Scientist: The target is protein SprT from Shewanella oneidensis: MQQQILERIEDCYQQAEAYFKRAFPRPTTQFTLRGRSAGTAHLQQNRLRFNPVLLRENSEAFLAEVVPHEISHLLCFQIFGKTKPHGREWQSIMLKLFKISPNTTHNFDTQSVKGKDVEYRCACGPIRLGIRRHNKVLRGETRYLCKRCHTHLTLA

The starting nanobody is: QLQLVESGGGLVQAGGSMRLSCAASGSISSFLMGWHRQAPGKQRELVAAIIAEFILYDDSVKGRFTISRDNTKNTVYLQMNSLKVEDTAVYYCARRVVGINGKEYWGQGTQVTVSS

Modelled complex:
């Protein structure tokens, strides 16, 4: 199954290169995502992560939709830079290149692409901090509190 | 160093048409080319962009403006029809490469003034 995902990624990139008439660097791919999310695109690292449990249970949906969804985030970044994750640029790539309706929904989470941020935790669960705030924590300059549970955020 | 030179701006009555040109001193064929505009006191905003066959328009100009390119002349065009007073701005041509070590090149701009 994972090999079929890697082959699908290559097919998507060959399609994109023919369409845009430029080269795109191939991402690294990992099957390490956990929880309810099907996949994540890491723009700065040119990296894809997929949920192996959801993949085993939904392989056809991954090949048909989840893979091009996440690749479209990487392509959008490589072409336009920082944009709204499911904005007009992403939607146009999904429709015009991959011929997939950007309004399609499925039963599992597909995470939006984020710029640089870092996962922290509090008693309420995971929280994302931007890289500027994260660096302040690493330097010992500050600590941040969750506004709901009033516990300090800790690195996950 | 790539140079971009806009031309074709000027004064036009509302409802009229105008064509802008952007001549590049080097190749444009593999790059994201775009037109941006900046009205007085406002931030620069994207009007239209083109890469290969992919074209994107701002909603405010869809159906009225057409971006095109001629790779043999290294020139990008913006055909502006049904002009409105709200289209009054300085129009800038850009060539962008985004990502690590990406460079942006901008022209000096050309004034478009739409009178009522």
């Amino acid at each position: 199954m994972q090999q079929q995902i890697l082959e699908r990624i290559e097919d998507c990139y060959q399609q994109a290169e023919a369409y845009f008439k430029r080269a795109f660097p191939r991402p690294t791919t990992q099957f390490t995502l956990r929880g309810r999310s099907a996949g994540t695109a890491h723009l700065q690292q040119n990296r894809l992560r997929f949920n192996p449990v959801l993949l085993r249970e939904n392989s056809e949906a991954f090949l048909a939709e989840v893979v091009p969804h996440e690749i479209s985030h990487l392509l959008c970044f490589q072409i336009f830079g920082k944009t709204k994750p499911h904005g007009r640029e992403w939607q146009s790539i999904m429709l015009k290149l991959f011929k997939i309706s950007p309004n399609t929904t499925h039963n599992f989470d597909t995470q939006s692409v984020k710029g640089k941020d870092v996962e922290y935790r509090c008693a309420c669960g995971p929280i994302r901090l931007g890289i500027r705030r994260h660096n302040k924590v690493l330097r010992g300059e500050t600590r941040y509190l969750c506004k709901r549970c009033h516990t300090h955020l800790t690195l996950a | 160093q790539l140079q971009l030179v806009e031309s074709g701006g000027g004064l036009v009555q509302a409802g009229g048409s105008m064509r802008l040109s952007c001549a590049a001193s080097g190749s444009i064929s593999s790059f994201l080319m775009g037109w941006h505009r900046q009205a007085p006191g406002k931030q620069r905003e994207l009007v239209a962009a083109i890469i290969a066959e992919f074209i994107l328009y701002d909603d405010s100009v869809k159906g009225r403006f057409t971006i095109s390119r001629d790779n043999t002349k290294n020139t990008v065009y913006l055909q502006m029809n049904s002009l409105k007073v709200e289209d009054t701005a300085v129009y800038y041509c850009a060539r962008r490469v985004v990502g690590i070590n990406g460079k942006e090149y901008w022209g000096q701009g050309t004034q478009v003034t739409v009178s009522s």

How does it sit on the target?

Colleague: Mostly through CDR2, with residues numbered sequentially along each chain. Binder Phe54 lies among target Tyr19, Phe20, Phe80, Ser92, Ile93 and Lys96, all in helices. Binder Leu32, Ile51 and Val98 gather around target Ile79, and binder Asp58 forms a salt bridge with target Arg88. These structures and every change in binding we discuss are computed, not measured.

Scientist: What happens with p.Gly99Ser?

Colleague: Gly99, in CDR3, has no lasting target contact. Predicted affinity is essentially unchanged, so the start remains the parent, the design each step builds on. Ser99 meets target Asn135, while neighboring binder residues reach target Phe77, Ile131 and Arg139, apparently without net benefit.

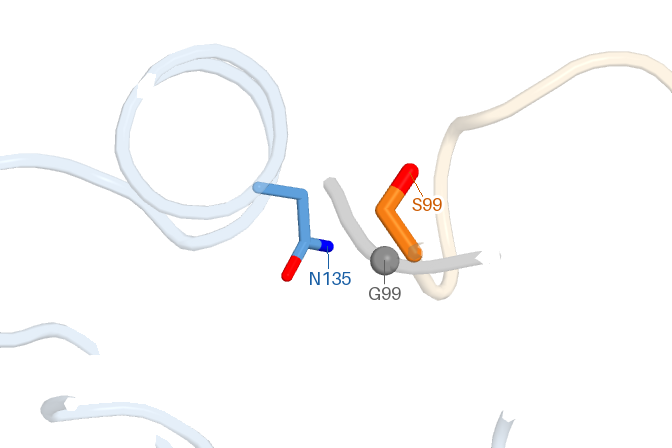
Binder p.Gly99Ser near target Asn135, with the old binder overlaid on the new pose, the old residue gray, the new orange and the target blue. Dashes in these pictures mark polar contacts in a single prediction; a bond that most other predictions lack is treated as absent in the text.

Scientist: And p.Ser30Asp, in CDR1?

Colleague: Ser30 only grazes target Lys21. Predicted affinity increases greatly, and this becomes the parent. Asp30 gains a backbone hydrogen bond with target Arg22, which binder Val98 now touches, and binder Arg96 engages target Ile79 and Phe80. A negative charge plausibly suits the basic Lys21 and Arg22, though no salt bridge appears.

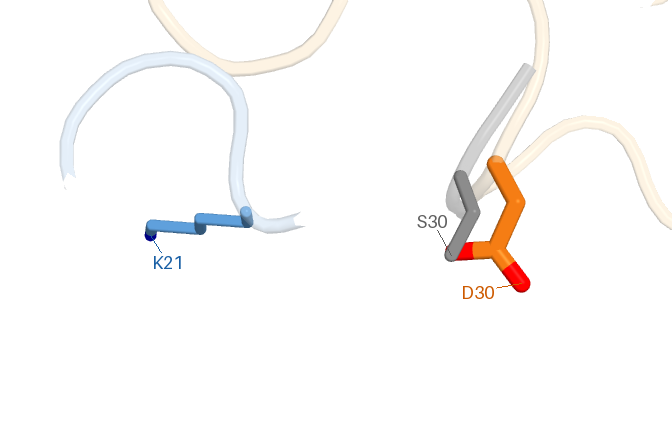
Binder p.Ser30Asp beside target Lys21.

Scientist: What does p.Gly99Tyr do?

Colleague: In this parent, the Gly99 backbone hydrogen-bonds to that of target Gln78. The calculation disfavors the mutation. Tyr99 keeps that bond but finds no new partner, and binder Leu46 and Asp58 lose their packing against target Arg88. The bulky ring may shift how the binder sits.

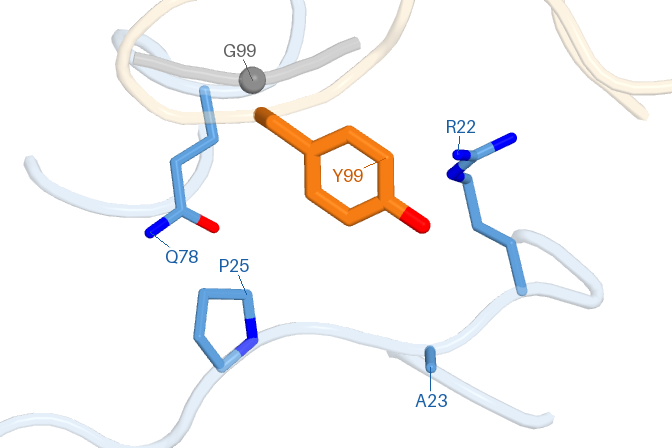
Binder p.Gly99Tyr with target Arg22, Ala23, Pro25 and Gln78.

Scientist: How about p.Arg96Lys?

Colleague: Arg96, in CDR3, hydrogen-bonds to the backbone of target Gln78 and Ile79 and rests against Phe80. Lysine is predicted to be tolerated, with no gain, so the parent stays. It preserves those contacts, suggesting that another long, positive hydrogen-bond donor can do the job.

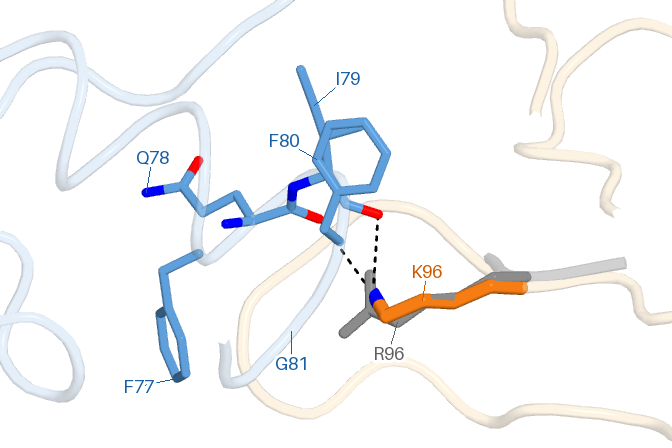
Binder p.Arg96Lys beside target Phe77 through Gly81.

Scientist: What about p.Ile55Gln + p.Asp58Gln + p.Val98Tyr?

Colleague: Ile55 has a backbone hydrogen bond with target Lys96, Asp58 pairs with target Arg88, and Val98 touches target Arg22, Gln78 and Ile79. Predicted affinity is far lower. The binder cannot be placed reliably, so a lost salt bridge or crowding by tyrosine is only a guess.

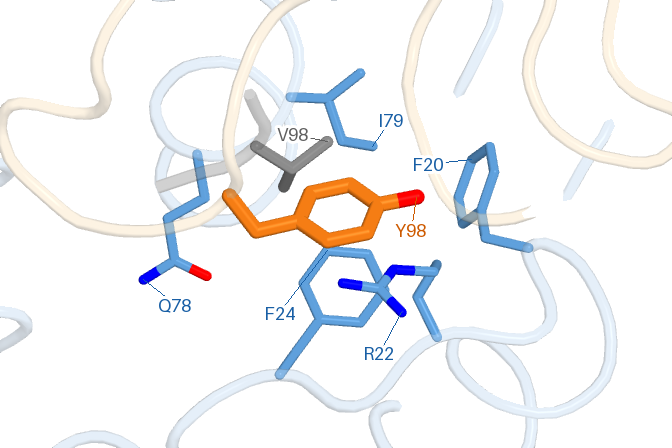
Binder p.Val98Tyr with target Phe20, Arg22, Phe24, Gln78 and Ile79.

Scientist: And p.Leu56Tyr?

Colleague: Leu56, in CDR2, lies against target Phe80, Arg88 and Glu89. The mutation is predicted to be very damaging. No trustworthy pose emerges; perhaps a long, rigid ring cannot fit where leucine does.

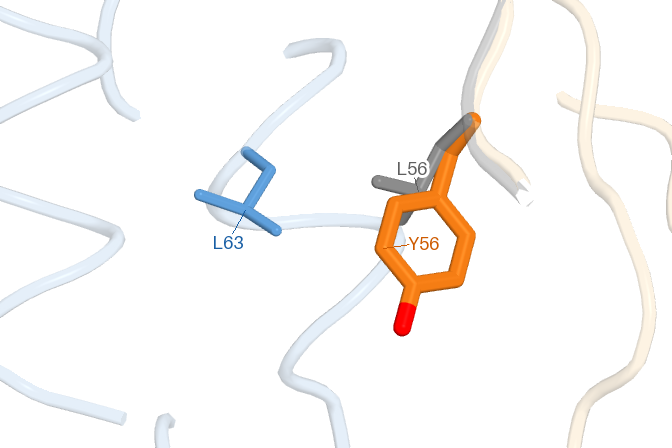
Binder p.Leu56Tyr near target Leu63, with the old binder overlaid on the new pose.

Scientist: What comes of p.Phe54Val?

Colleague: Phe54 occupies the site lined by target Tyr19, Phe20, Phe80 and Ile93. Predicted affinity decreases sharply. The new arrangement is uncertain, but valine, though hydrophobic, is probably too short to replace a ring among those aromatic side chains.

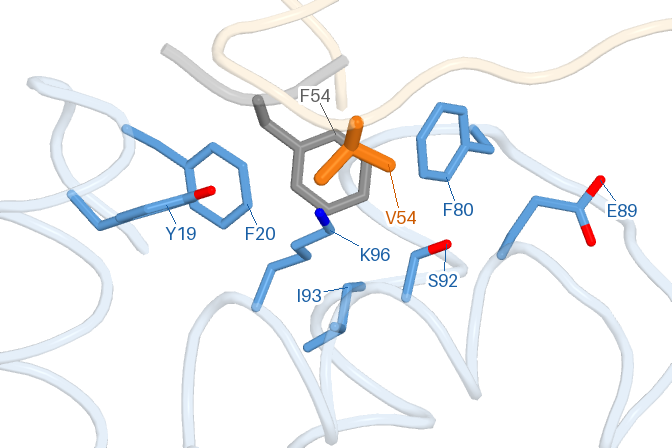
Binder p.Phe54Val with target Tyr19, Phe20, Phe80, Glu89, Ser92, Ile93 and Lys96.

Scientist: What does p.Gly99Ser do with Asp30 present?

Colleague: Gly99 has its backbone bond to target Gln78. Predicted affinity is higher, and Ser99 is carried forward. That bond persists, and binder Val98 gains a backbone hydrogen bond with target Arg22 and contact with Phe24, while binder Asp30 loses its bond. Serine is less flexible than glycine and may steady a loop already docked on Gln78, which position 99 was not in the starting design.

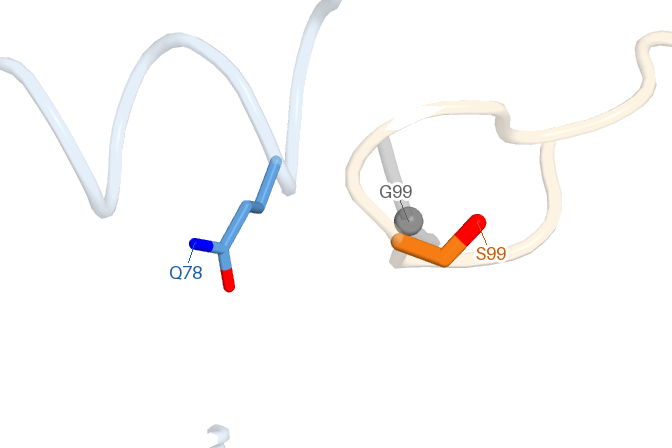
Binder p.Gly99Ser beside target Gln78.

Scientist: How does p.Ile51Leu fare?

Colleague: Ile51, in CDR2, touches target Phe20. Predicted affinity decreases. Leucine also reaches target Arg22 and Ile79, but binder Arg96 loses its bond to target Gln78 and its packing on Ile79, and binder Leu56 leaves target Arg88. Those losses may outweigh the local gain.

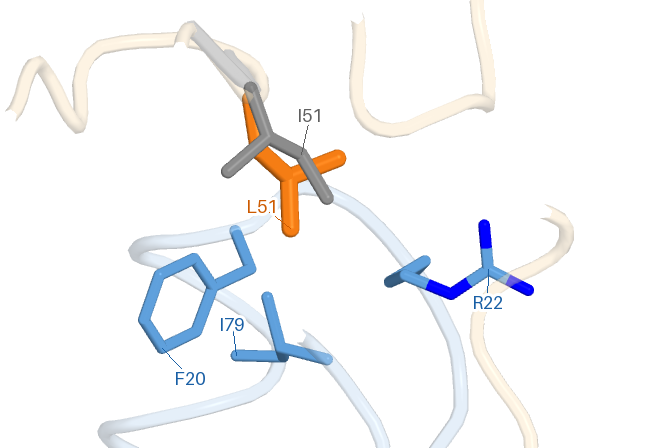
Binder p.Ile51Leu with target Phe20, Arg22 and Ile79.

Scientist: And p.Leu32Met + p.Arg96Val + p.Ile100Asn?

Colleague: Leu32 in CDR1 and Arg96 both contact target Ile79 and Phe80, while Ile100 in CDR3 lies against target Gln44, Asn46, Phe77 and Gln78. The calculation strongly disfavors this step. It yields no dependable pose. Valine cannot make arginine's side-chain hydrogen bonds, but any of the mutations could contribute.

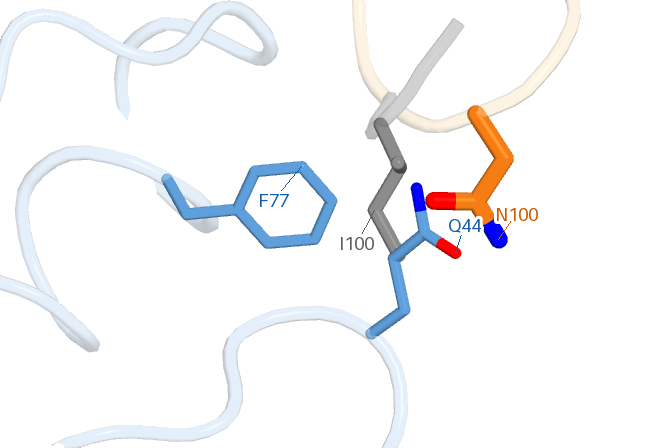
Binder p.Ile100Asn near target Gln44 and Phe77, with the old binder overlaid on the new pose.

Scientist: What about p.Asp30Glu + p.Ile51Leu + p.Ile55Thr?

Colleague: Asp30 now just brushes target Lys21 and Arg22, Ile51 touches target Phe20, and Ile55 has its backbone bond with target Lys96. Predicted affinity is much lower. Glu30 stays marginal, Leu51 adds target Arg22 and Ile79, and Thr55 adds a hydrogen bond to Lys96. However, binder Arg96 loses its bonds to the target backbone, a plausible cost that cannot be assigned to one mutation.

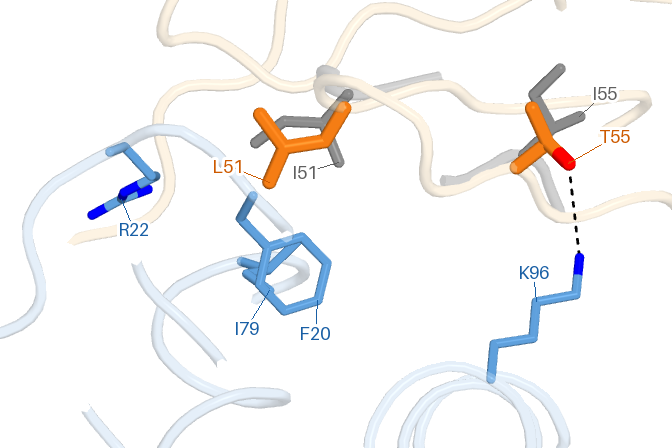
Binder p.Ile51Leu + p.Ile55Thr with target Phe20, Arg22, Ile79 and Lys96.

Scientist: What happens with p.Ser99Leu?

Colleague: Ser99 bonds backbone to backbone with target Gln78. Leucine is predicted to be damaging. The bond survives, but binder Ala52 parts from target Lys21 and binder Ile100 from target Gln44. As with tyrosine, the extra bulk finds no partner and may disturb the fit.

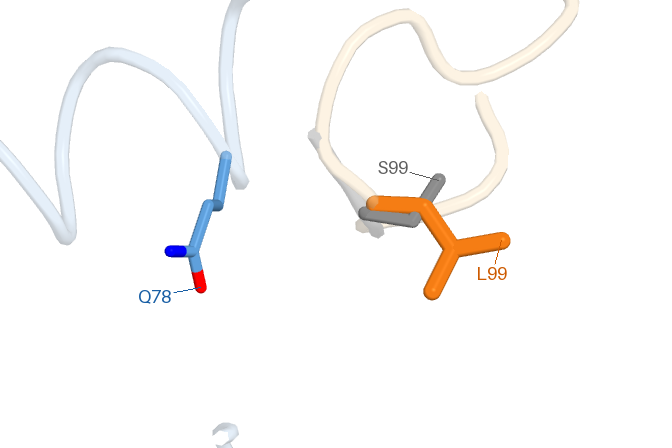
Binder p.Ser99Leu beside target Gln78.

Scientist: And p.Ile51Leu + p.Ile55Thr + p.Val97Thr?

Colleague: Ile51 and Ile55 contact target Phe20 and Lys96 as before, and Val97, in CDR3, hardly reaches target Gln78. The calculation favors this combination, which becomes the parent. Leu51 adds target Ile79, the threonines keep the old contacts, and binder Asp30 regains its bond with target Arg22. Binder Arg96 keeps its bonds this time, which may explain why Leu51 is acceptable here. The contacts do not reveal which mutation brings the gain.

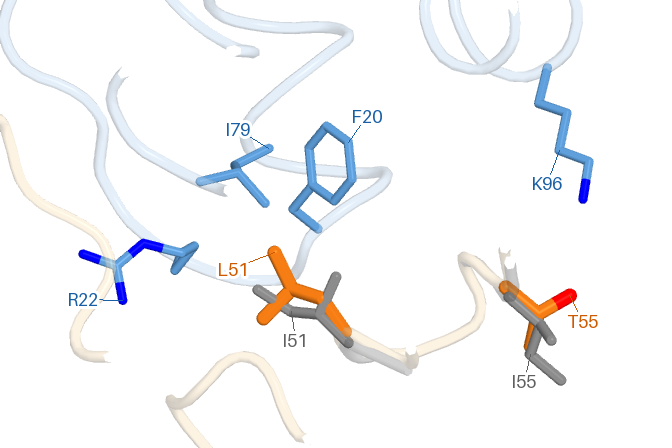
Binder p.Ile51Leu + p.Ile55Thr with target Phe20, Arg22, Ile79 and Lys96.

Scientist: How about p.Phe54Val + p.Asp58Glu + p.Val98Asn?

Colleague: Phe54 fills its aromatic site, Asp58 pairs with target Arg88, and Val98 touches target Arg22, Phe24 and Ile79. Predicted affinity decreases greatly, and no reliable placement is found. Since p.Phe54Val alone did similar harm, this says little about the other mutations.

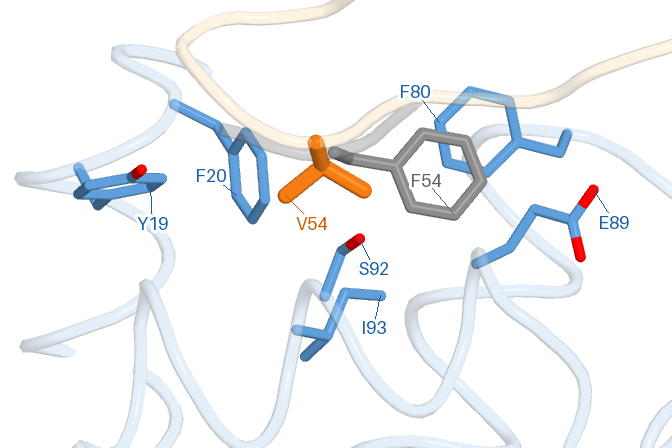
Binder p.Phe54Val near target Tyr19, Phe20, Phe80 and Ile93, with the old binder overlaid on the new pose.

Scientist: What does p.Phe31Tyr do?

Colleague: Phe31, in CDR1, makes no consistent target contact. Predicted affinity is about the same, and the parent is retained. Tyr31 makes none either, so its hydroxyl presumably has little to act on.

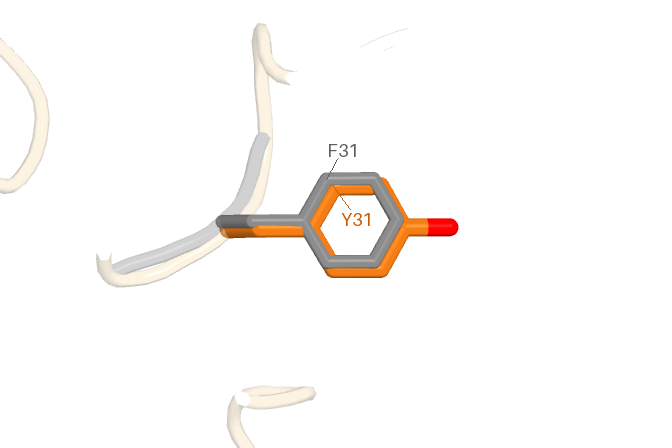
Binder p.Phe31Tyr, with no target residue near enough to draw.

Scientist: And p.Ser29Ile + p.Asp30Gly + p.Ser99Gly?

Colleague: Ser29 has no stable partner, while Asp30 and Ser99 have backbone bonds with target Arg22 and Gln78, respectively. This step is predicted to be severely damaging. Ile29 gains nothing, the glycines lose those bonds, and binder Arg96 lets go of the target backbone. Looser loops are a likely reason, though the effects are not separated.

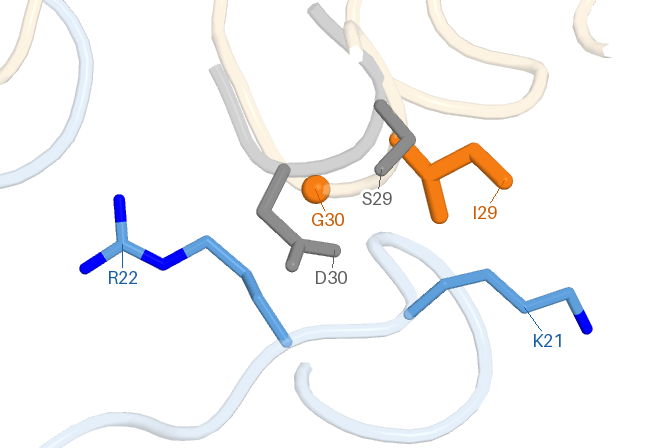
Binder p.Ser29Ile + p.Asp30Gly near target Lys21 and Arg22.

Scientist: How does p.Ser99Leu fare on the current parent?

Colleague: Ser99 still pairs with the backbone of target Gln78. Predicted affinity is again lower. Leu99 keeps the bond, but binder Asp30 loses its bond with target Arg22, and binder Arg96 its bond with Gln78. The losses differ from before, yet still suggest that bulk here unsettles other contacts.

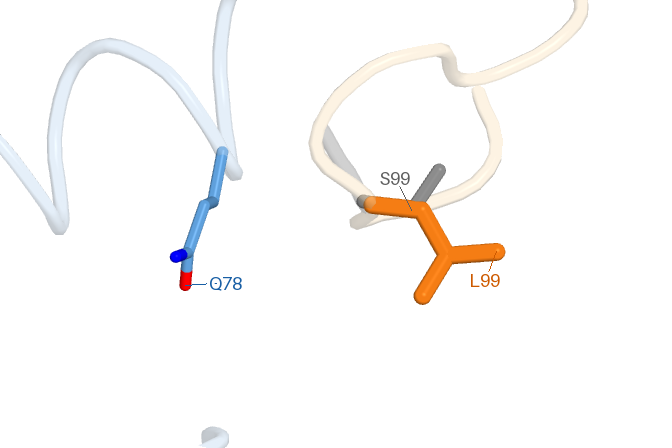
Binder p.Ser99Leu beside target Gln78.

Scientist: And p.Ser99Thr?

Colleague: Ser99 starts from the same backbone bond. The calculation is indifferent, so serine stays. Thr99 retains the bond, and binder Asn101 gains one with target Gln44. A small polar side chain seems sufficient.

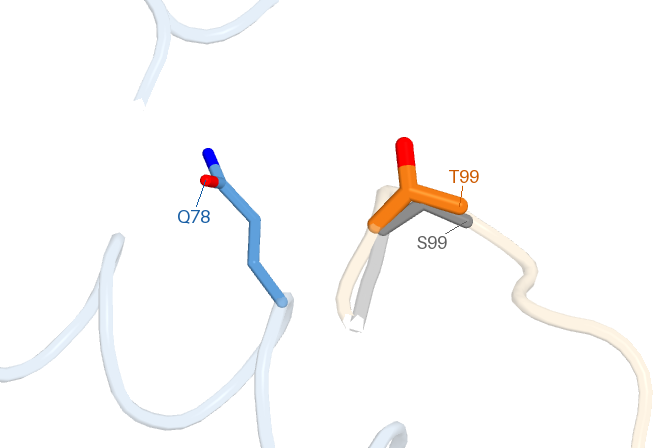
Binder p.Ser99Thr beside target Gln78.

Scientist: What about p.Arg96Thr?

Colleague: Arg96 bonds to the backbone of target Gln78 and Ile79 and leans on Ile79 and Phe80. Predicted affinity decreases steeply. Thr96 holds no lasting contact, and binder Asp30 and Ser99 lose their backbone bonds too. Unlike lysine, threonine is uncharged and probably too short to reach.

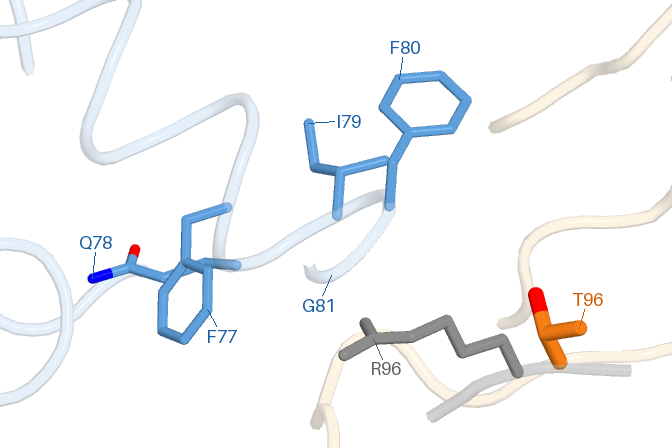
Binder p.Arg96Thr beside target Phe77 through Gly81.

Scientist: Which design is best overall?

Colleague: The one carrying p.Ser30Asp + p.Ile51Leu + p.Ile55Thr + p.Val97Thr + p.Gly99Ser, with a confidently modelled interface and far higher predicted affinity than the start: QLQLVESGGGLVQAGGSMRLSCAASGSISDFLMGWHRQAPGKQRELVAAILAEFTLYDDSVKGRFTISRDNTKNTVYLQMNSLKVEDTAVYYCARRTVSINGKEYWGQGTQVTVSS

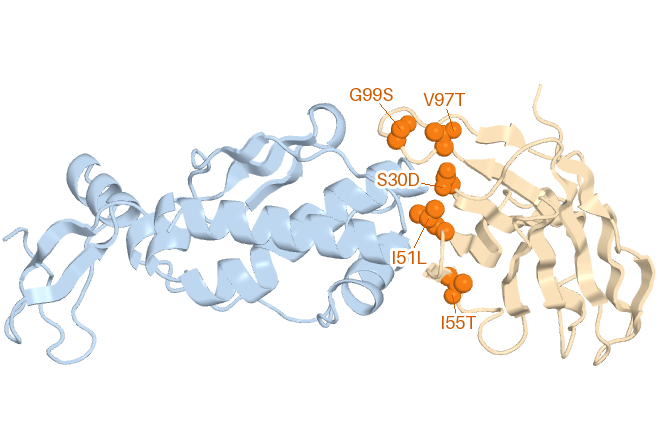
The whole final complex, with the target pale blue, the binder pale orange and side chains that differ from the start as orange spheres.

Scientist: So what does this target want from a binder?

Colleague: The predictions favor hydrophobic cover over target Phe20, Ile79 and Phe80, with an aromatic ring at binder position 54 and leucine at 56. Binder Leu32, Val98 and Ile100 extend that packing, and Asp58 pairs with target Arg88, though none of these is tested alone.

They also favor a long, positive donor at binder position 96, arginine or lysine, reaching the backbone of target Gln78 and Ile79. Aspartate suits binder position 30, near target Lys21 and Arg22, and serine or threonine suits 99 once that loop is docked. Binder Leu51, Thr55 and Thr97 are supported only as a set.

The predictions argue against shortening binder residue 54 to valine or 96 to threonine, against tyrosine at 56 or bulk at 99, and against adding local contacts at the expense of the hydrogen bonds from Arg96.